The binder covers a patch of the Bradyrhizobium DUF6894 domain-containing protein where a helix lies beside strands and an acidic loop, so that hydrophobic side chains sit among charged and polar ones. The binder is an antibody Fv. All binding outcomes here are predictions drawn from computed structures of the complex, and nothing has been measured.

Target sequence: MVRYFFDIRDDTGLYADEEGLEFQTQREAEIEATQTLSGLARDLAAHEDRTDVAIEVRTDAGRVFQAALIFEPPTTKE

Starting design: VH: QVQLVQSGAEVKKPGASVKVSCKASGYNITTSIMNWVRQAPGQGLEWMGEILPGNGSTYYDEKFQGRVTMTRDTSISTAYMELSRLRSDDTAVYYCARERFVIFLTLDYWGQGTTVTVSS VL: DIQMTQSPSFLSASVGDRVTITCRASQSIGDYLAWYQQKPEKAPKRLIYKASTLDSGVPSRFSGSGSGTEFTLTISSLQPEDFATYYCQQNFDARLTFGQGTKLEIK

The predicted pose of the binder on its target:
């Protein structure tokens, strides 16, 4: 078991995960990170919040994985 | 250690408002989502809404839309829930509960609850 | 709105019994389901998330299973401290909903 930390970054800053979660493999932590990002997307949609958000996964040895939701607004006319 | 400590019991008359506080310690309230859940006597759990840590955006259940306001004061690590135009069926225990960004919109730590009694 | 229905609403069992509580969702929710235990006059406590993953510090006699619309919480050997009300909660939708609860009494 290795403890992984799931930091959230958006346009207001970095929200450091000081607690973490334990997984047996990095692949399991990557899956959790992806599912977390999916959950954030649904929650942000409910709030009508169109902010780019990244999840940055690390261990005590350093950064191991990163994924992001990039919200690209349409080109506005008038 | 994560802890959520709520304000004390309230007795209110119909038509009044109540504001319940929830003080967080052991973590930074700007890194998680705060939820409010109530429980009428002998009844189940009813989700009221949530407030995001970043911009303070709120999302309320339709049942409470127009009567509930959720806020926070990050300088004192405290979240608030205010319910207006109280009626007798608002008598319940009100909980704050933490939702981390990980683990799928679930509530890992709960406050001790605040009893609000609405009686004429 | 995703409705969660638990059965039974009330259950009485003896220490050492195997107890099963079921939860049904009004639509498929994948494995986005959590279980909570609430003892009298206490706040709920999360037991299980992602339908089957035990929360830290939860005894191994608790287990969860299911996906889609049907879910179960099982206590393999009931202990006196397991007297409580149990709630399921879907987290598929941002609007969280709970089952109506199952009150478990120990004989």
């Amino acid at each position: 078991m290795v403890r992984y930390f799931f930091d959230i970054r958006d346009d207001t800053g970095l929200y450091a995960d000081e607690e973490g979660l334990e997984f047996q493999t990095q692949r399991e932590a990557e899956i959790e990170a992806t599912q977390t990002l999916s959950g954030l997307a649904r929650d942000l949609a409910a709030h009508e919040d169109r902010t780019d958000v990244a999840i940055e996964v690390r261990t005590d040895a350093g950064r191991v994985f990163q994924a992001a939701l990039i919200f690209e607004p349409p080109t506005t006319k008038e | 250690q994560v802890q959520l400590v709520q304000s004390g019991a309230e007795v209110k008359k119909p038509g009044a408002s109540v504001k319940v506080s929830c003080k967080a310690s052991g973590y930074n309230i700007t890194t998680s989502i705060m939820n409010w859940v109530r429980q009428a006597p002998g009844q189940g759990l009813e989700w009221m809404g949530e407030i995001l840590p970043g911009n303070g955006s709120t999302y309320y259940d339709e049942k409470f839309q127009g009567r509930v306001t959720m806020t926070r004061d990050t300088s004192i690590s405290t979240a608030y829930m205010e319910l207006s135009r109280l009626r007798s069926d608002d008598t319940a225990v009100y909980y704050c509960a933490r939702e981390r960004f990980v683990i799928f919109l679930t509530l890992d730590y709960w406050g001790q609850g605040t009893t609000v009694t609405v009686s004429s | 709105d995703i409705q969660m229905t638990q059965s039974p609403s009330f259950l009485s069992a003896s220490v050492g019994d195997r107890v099963t509580i079921t939860c049904r969702a009004s639509q498929s929710i994948g494995d986005y389901l959590a279980w909570y235990q609430q003892k009298p006059e206490k706040a709920p406590k999360r037991l299980i998330y992602k339908a089957s993953t035990l929360d830290s510090g939860v005894p191994s006699r608790f287990s969860g299973s299911g996906s889609g619309t049907e879910f179960t919480l099982t206590i393999s050997s009931l202990q006196p401290e397991d007297f409580a009300t149990y709630y399921c909660q879907q987290n598929f939708d941002a609007r969280l909903t709970f089952g109506q609860g199952t009150k478990l009494e120990i004989k």

Numbering runs sequentially along each chain. Binder residues are marked heavy or light, and numbered residues without that mark belong to the target.

The first round pairs heavy Tyr59Leu in CDR-H2 with light Asn91Ser in CDR-L3, and the predicted outcome against the starting design is a gain. The leucine rests on the target's Ala46 and His47, as the tyrosine did, while the serine gives up a glancing contact with Arg42. A smaller nonpolar side chain may fit this end of the helix better, but neither swap can be credited alone. Both are carried forward.

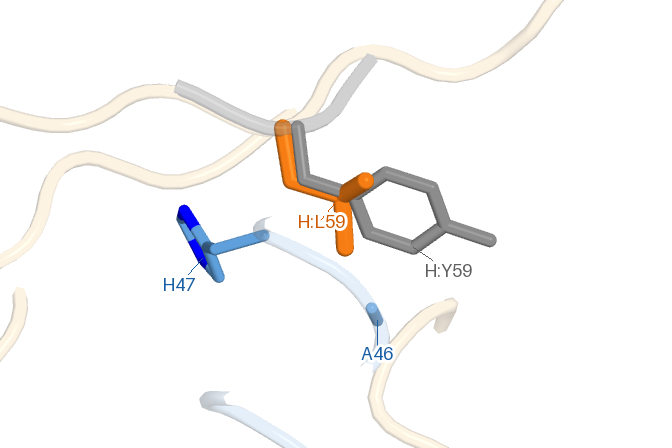
Heavy Tyr59Leu is shown with Ala46 and His47, the old side chain in gray, the new one in orange and target residues in blue. In every panel, a dashed line is a polar contact in that particular model; some don't hold up in repeat predictions, and the text doesn't count them.

The binder is next changed by light Lys50Phe in CDR-L2, and predicted binding is impaired. The lysine forms a salt bridge with Glu32 and a hydrogen bond with Gln35, whereas phenylalanine only lies against Gln35. Losing those polar bonds probably outweighs a new backbone hydrogen bond from heavy Phe101 to Thr36. The lysine stays.

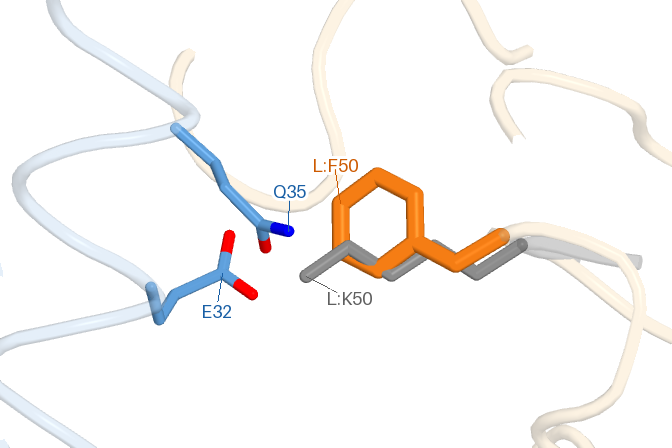
Light Lys50Phe is shown with target Glu32 and Gln35.

Modeled binding after heavy Leu59Gln is far weaker. Glutamine only grazes Ala46 and His47, where leucine sits snugly. The two side chains are similar in size, which suggests that nonpolar character matters here. The leucine is retained.

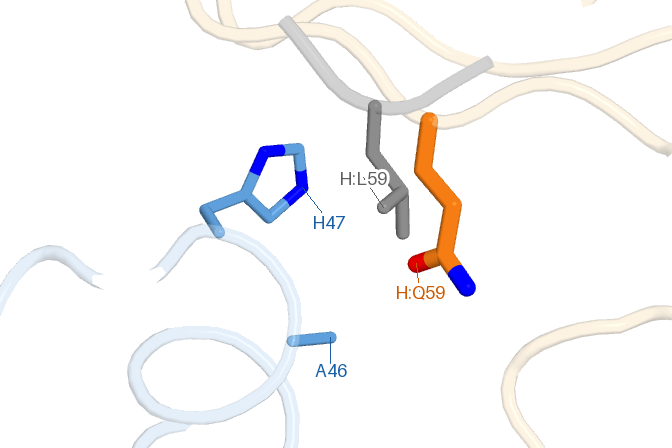
Heavy Leu59Gln appears beside target Ala46 and His47.

With heavy Arg100His in CDR-H3, computed binding falls far behind that of the best design so far. Arginine reaches into the acidic loop, pairing with Asp17 and hydrogen bonding to the backbone of Gly20. Histidine, shorter and mostly uncharged, merely brushes Asp17 and Glu19. A new contact between heavy Thr30 and Tyr15 evidently cannot compensate, and the swap is dropped.

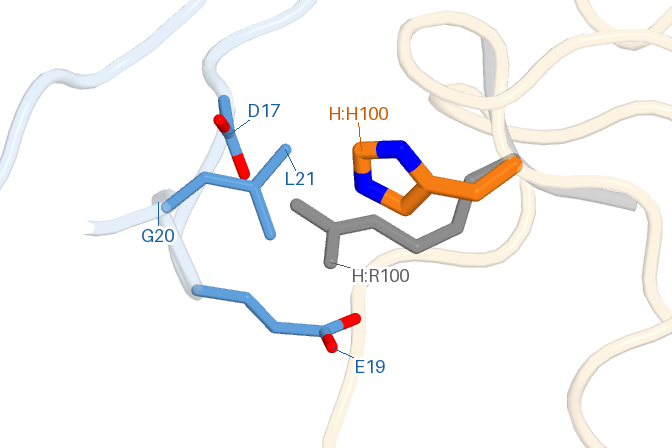
Heavy Arg100His is shown with target Asp17, Glu19, Gly20 and Leu21.

Swap in heavy Leu52Glu and light Phe92Tyr, and the Fv is predicted to be a weaker binder. In CDR-H2, glutamate abandons the leucine's contact with His47, heavy Ser57 stops packing there, and heavy Asn55 loses its hydrogen bond to Asp49. In CDR-L3, tyrosine keeps the backbone hydrogen bond to Arg42 and adds packing against it. The glutamate, a negative charge brought to an already acidic surface, is the likelier cause. Neither swap is kept.

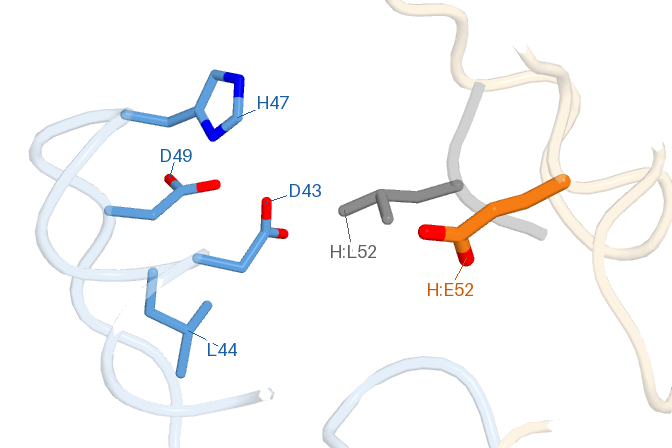
Heavy Leu52Glu is drawn with target Asp43, Leu44, His47 and Asp49.

For heavy Thr31Tyr with heavy Arg98Asn, the computed outcome against the best design so far is a loss. In CDR-H1, tyrosine retains the threonine's contact with Tyr15 and extends to Glu18. At the base of CDR-H3, asparagine forfeits the salt bridge to Glu19, although heavy Arg100 now pairs with that residue. The lost arginine may be the cost, but the round cannot separate the swaps, and both are set aside.

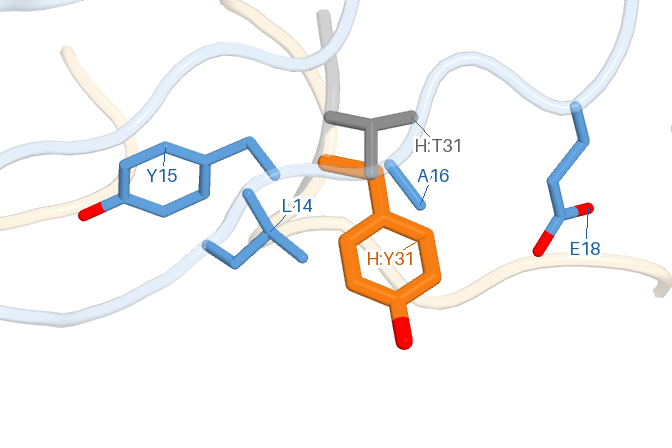
Heavy Thr31Tyr is shown with target Leu14, Tyr15, Ala16 and Glu18.

The next round changes the binder by heavy Thr31Asn, and what follows is a predicted enhancement. Asparagine still lies against Tyr15, but also touches Ala16 and hydrogen bonds to its backbone, while heavy Pro53 settles onto Tyr15. A short amide seems well matched to the main chain at this strand's end. The swap joins the best design so far.

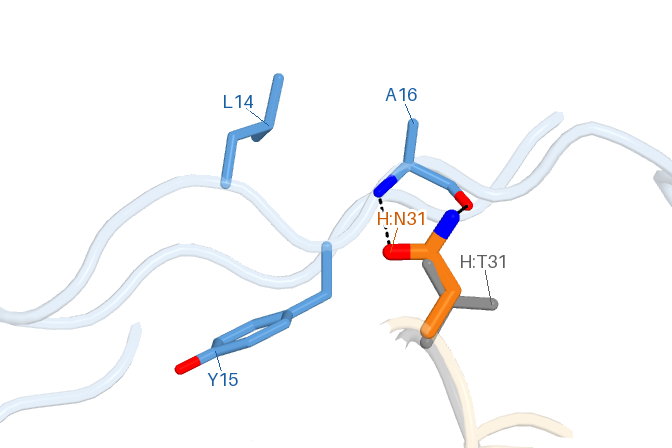
Heavy Thr31Asn is shown with target Leu14, Tyr15 and Ala16.

Binding after heavy Arg100His and heavy Phe104Lys, both in CDR-H3, is expected to be much weaker. Histidine again loses the bonds to Asp17 and Gly20. Lysine gains a salt bridge to Asp43 but surrenders the ring's packing across Gly39, Leu40 and Asp43. Since the histidine is very costly by itself, the lysine's share is unknown. The pair is discarded.

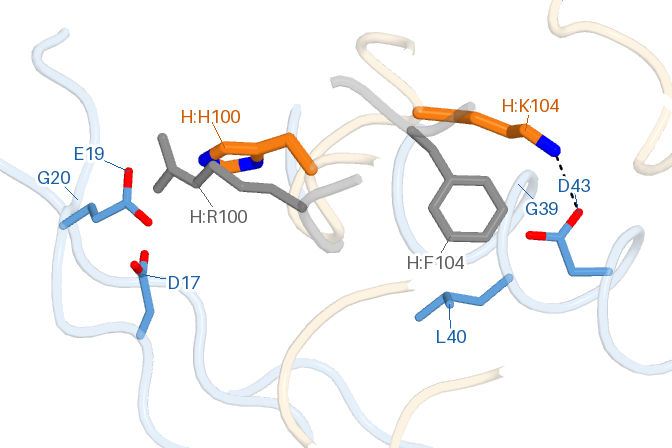
Heavy Phe104Lys and heavy Arg100His appear with target Asp17, Glu19, Gly20, Gly39, Leu40 and Asp43.

Predicted binding by the light Phe92Tyr variant resembles that of the best design so far. The backbone hydrogen bond to Arg42 survives, and added packing on that arginine brings no evident benefit, so phenylalanine stays. This strengthens the suspicion that heavy Leu52Glu caused the loss when the two were combined.

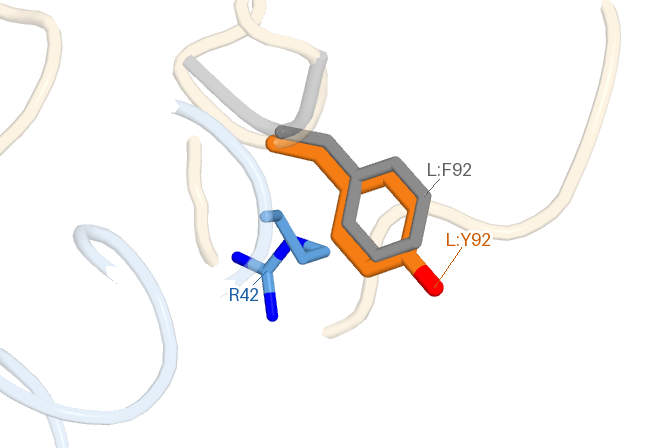
Light Phe92Tyr is drawn beside target Arg42.

Introduce heavy Ile103Gly and light Phe92Asp, and the modeled Fv ends up a weaker binder. Glycine preserves the CDR-H3 backbone hydrogen bond to Glu32, but has no side chain to cover Leu21 and may loosen the loop. Aspartate adds a salt bridge to the existing backbone bond with Arg42. The lost hydrophobic contact plausibly matters more than the added charge pair, and neither swap is kept.

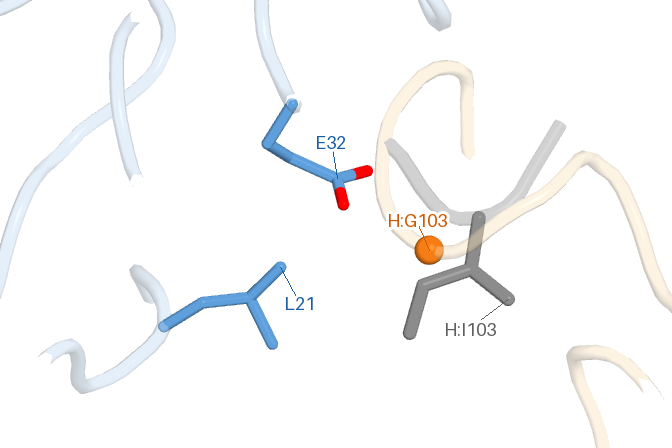
Heavy Ile103Gly is shown with target Leu21 and Glu32.

For heavy Leu105Phe with light Lys50Tyr, the predicted outcome against the best design so far is a gain. The CDR-H3 leucine has no lasting contact, whereas phenylalanine lies along the helix over Gly39, Arg42 and Asp43. The lysine, which by now holds only a hydrogen bond to Gln35, gives way to a tyrosine that both packs against and hydrogen bonds to Glu32 and Gln35. Its hydroxyl may supply what phenylalanine lacked at this position. Elsewhere, heavy Val102 gains contact with Glu32, and heavy Asn55 loses its bond to Asp49. Both swaps go forward, their separate contributions unresolved.

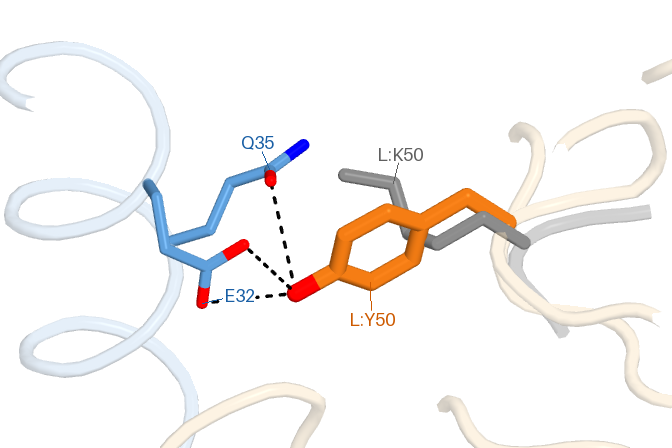
Light Lys50Tyr is shown with target Glu32 and Gln35.

The binder is then changed by heavy Glu50Asn and heavy Arg98Asn, with severe predicted impairment. Beforehand, the CDR-H2 glutamate hydrogen bonds to His47, despite lying near the like-charged Asp43, and the arginine pairs with Glu19. The variant cannot be placed reliably on the target, so blaming the loss of those bonds is conjecture. It is dropped.

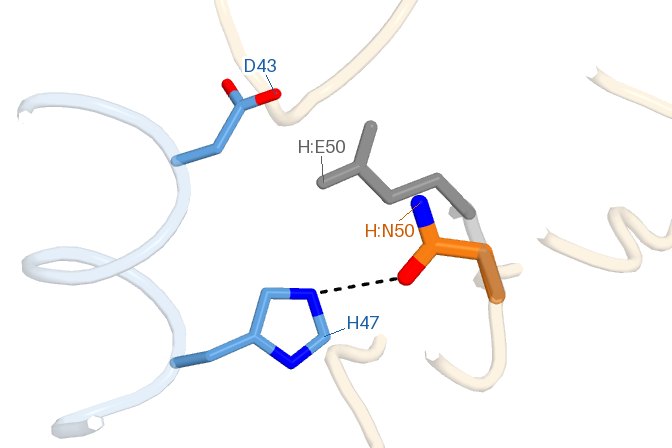
Heavy Glu50Asn appears with target Asp43 and His47.

Computed binding after heavy Leu52Tyr and heavy Arg100Leu is far weaker. Tyrosine keeps the contact with His47 and adds packing and a hydrogen bond at Asp43. The new leucine, however, only skims Glu19 and cannot replace the arginine's bonds to Asp17 and Gly20, and heavy Val102 and heavy Ile103 lose their hold on Glu32. Removal of the arginine is again the likely cause, and neither swap is kept.

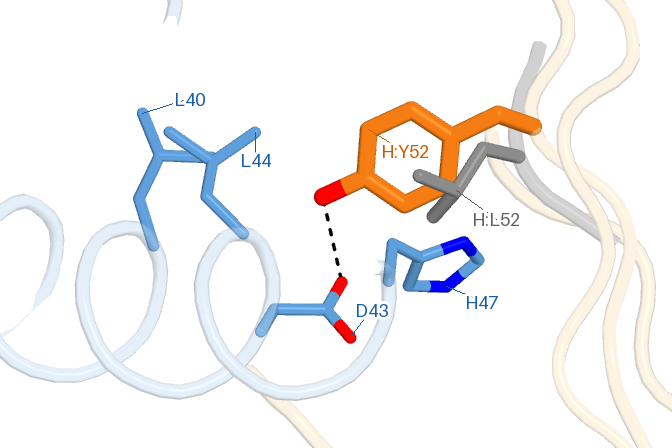
Heavy Leu52Tyr is drawn with target Leu40, Asp43, Leu44 and His47.

Predicted binding by the heavy Arg98Tyr variant trails that of the best design so far by a wide margin. Tyrosine finds no stable partner, and the salt bridge to Glu19 goes, as does the backbone bond from heavy Ile103 to Glu32. Heavy Arg100 and heavy Tyr109 engage Glu19 instead, apparently a poor substitute. The original arginine, which may also help position CDR-H3, stays.

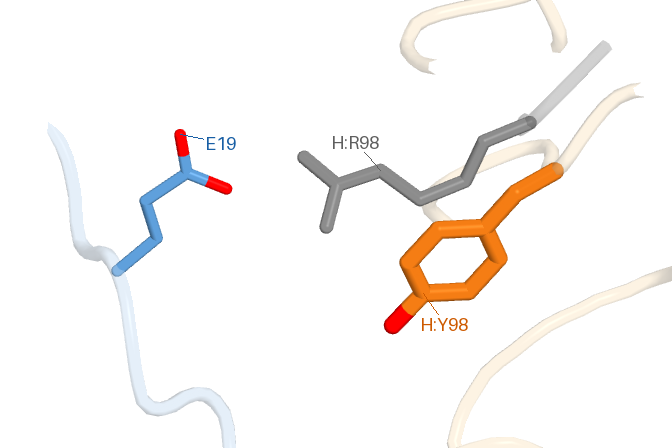
Heavy Arg98Tyr is shown with target Glu19.

Swap in heavy Val102Tyr and light Ala94Lys, and the Fv is expected to bind much more weakly. The CDR-H3 valine nestles against Phe6, Leu21 and Glu32. Tyrosine keeps the first two, reaches Asp17 and Thr36, and hydrogen bonds to Asp17 and the Gly20 backbone. In CDR-L3, lysine replaces the alanine's packing on Asp43 with a salt bridge and touches Ala46, while heavy Leu59 loses Ala46 and His47. The larger side chains may disturb neighboring contacts more than their new bonds repay. Both are rejected.

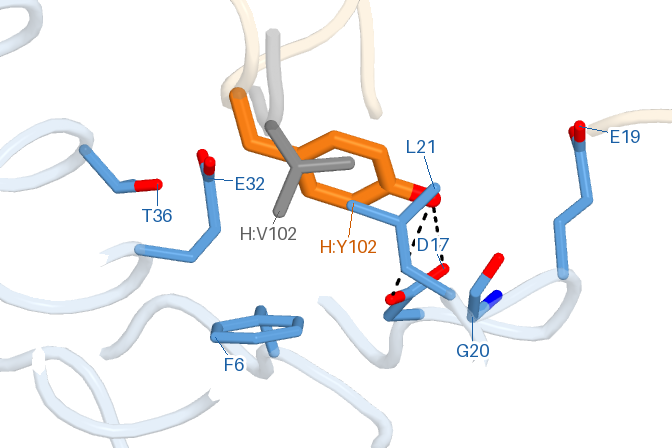
Heavy Val102Tyr appears with target Phe6, Asp17, Glu19, Gly20, Leu21, Glu32 and Thr36.

For heavy Leu59Phe with light Ala94Tyr, the modeled outcome against the best design so far is a large loss. Phenylalanine retains His47 but not Ala46, and tyrosine leaves the alanine's place on Asp43 to lie against both. His47 also loses its hydrogen bond with heavy Glu50 and its contact with heavy Leu52. Two added rings probably crowd this end of the helix, and the pair is not kept.

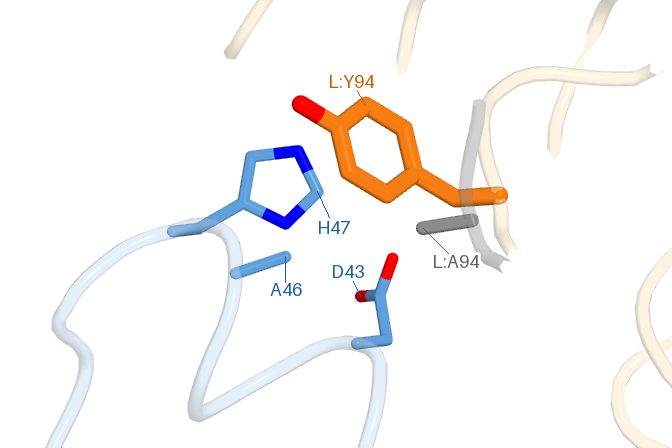
Light Ala94Tyr is shown with target Asp43, Ala46 and His47.

When the binder is changed by heavy Asn31Val and heavy Arg100Gln, predicted binding is greatly impaired. Valine's side chain cannot make the asparagine's hydrogen bond to Ala16, and glutamine lacks the charge that pairs with Asp17. This reasoning rests on chemistry alone, because the variant yields no trustworthy arrangement on the target. Both swaps are discarded.

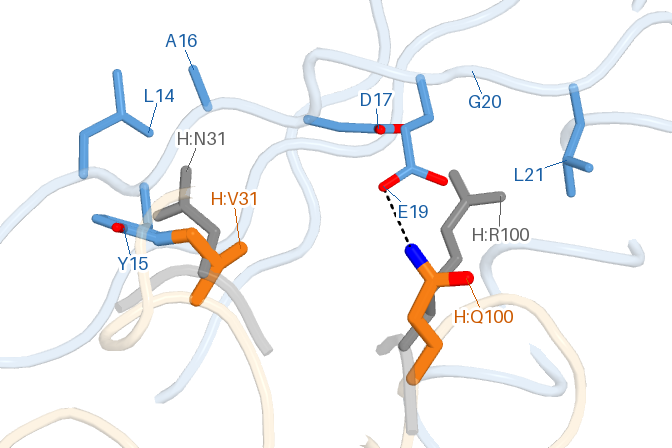
Heavy Asn31Val and heavy Arg100Gln appear with target Leu14, Tyr15, Ala16, Asp17, Glu19, Gly20 and Leu21.

Binding after heavy Leu52Asp and heavy Ser57Thr is predicted to be far weaker. The leucine and serine both lie against His47, and the serine also hydrogen bonds to it, but neither replacement stays in touch with the target. Heavy Phe101 also comes away from Leu40. The aspartate echoes the earlier glutamate at this position, though the threonine may contribute. Neither is kept.

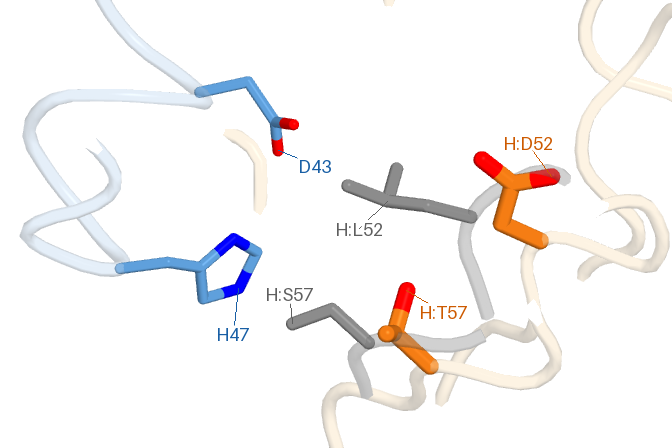
Heavy Ser57Thr and heavy Leu52Asp are drawn with target Asp43 and His47.

The best design overall carries heavy Thr31Asn, heavy Tyr59Leu, heavy Leu105Phe, light Lys50Tyr and light Asn91Ser. It is predicted to bind far better than the starting design, and its interface is modeled with confidence.

Final design: VH: QVQLVQSGAEVKKPGASVKVSCKASGYNITNSIMNWVRQAPGQGLEWMGEILPGNGSTLYDEKFQGRVTMTRDTSISTAYMELSRLRSDDTAVYYCARERFVIFFTLDYWGQGTTVTVSS VL: DIQMTQSPSFLSASVGDRVTITCRASQSIGDYLAWYQQKPEKAPKRLIYYASTLDSGVPSRFSGSGSGTEFTLTISSLQPEDFATYYCQQSFDARLTFGQGTKLEIK

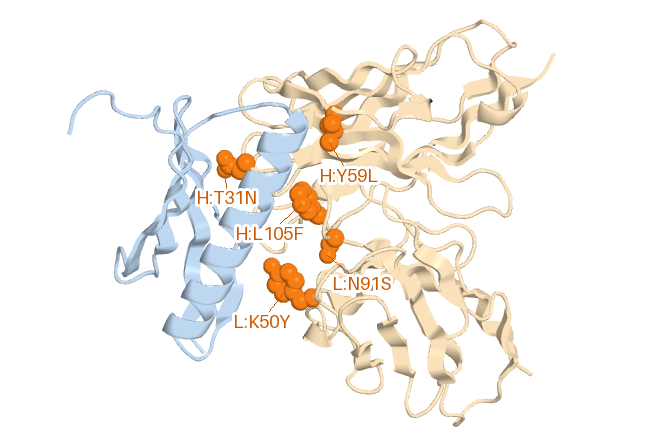
The whole final complex is shown with the target in pale blue, the binder in pale orange and the side chains that differ from the start as orange spheres.

The predictions favor a CDR-H3 that meets the acidic loop with positive charge and the adjoining strands and helix with hydrophobic side chains. Heavy Arg98 pairs with Glu19, heavy Arg100 holds Asp17 and the Gly20 backbone, and single swaps support the need for each. Heavy Phe101, heavy Val102 and heavy Ile103 cover Phe6, Ile8, Leu21 and Leu40, while heavy Phe104 and heavy Phe105 lie along the helix, although none of these is tested alone.

Around this core, the models favor a small hydrogen bonding amide at heavy position 31 and a side chain able to bond with Glu32 and Gln35 at light position 50. His47 is best served by leucines at heavy positions 52 and 59, together with hydrogen bonds from heavy Glu50 and heavy Ser57. Light position 92 accepts phenylalanine or tyrosine. The predictions argue against removing either arginine or placing glutamine at heavy position 59. On the weaker evidence of paired swaps, they also disfavor acids at heavy position 52, glycine at heavy position 103, and bulk at heavy position 102 or light position 94, even when that bulk brings new bonds.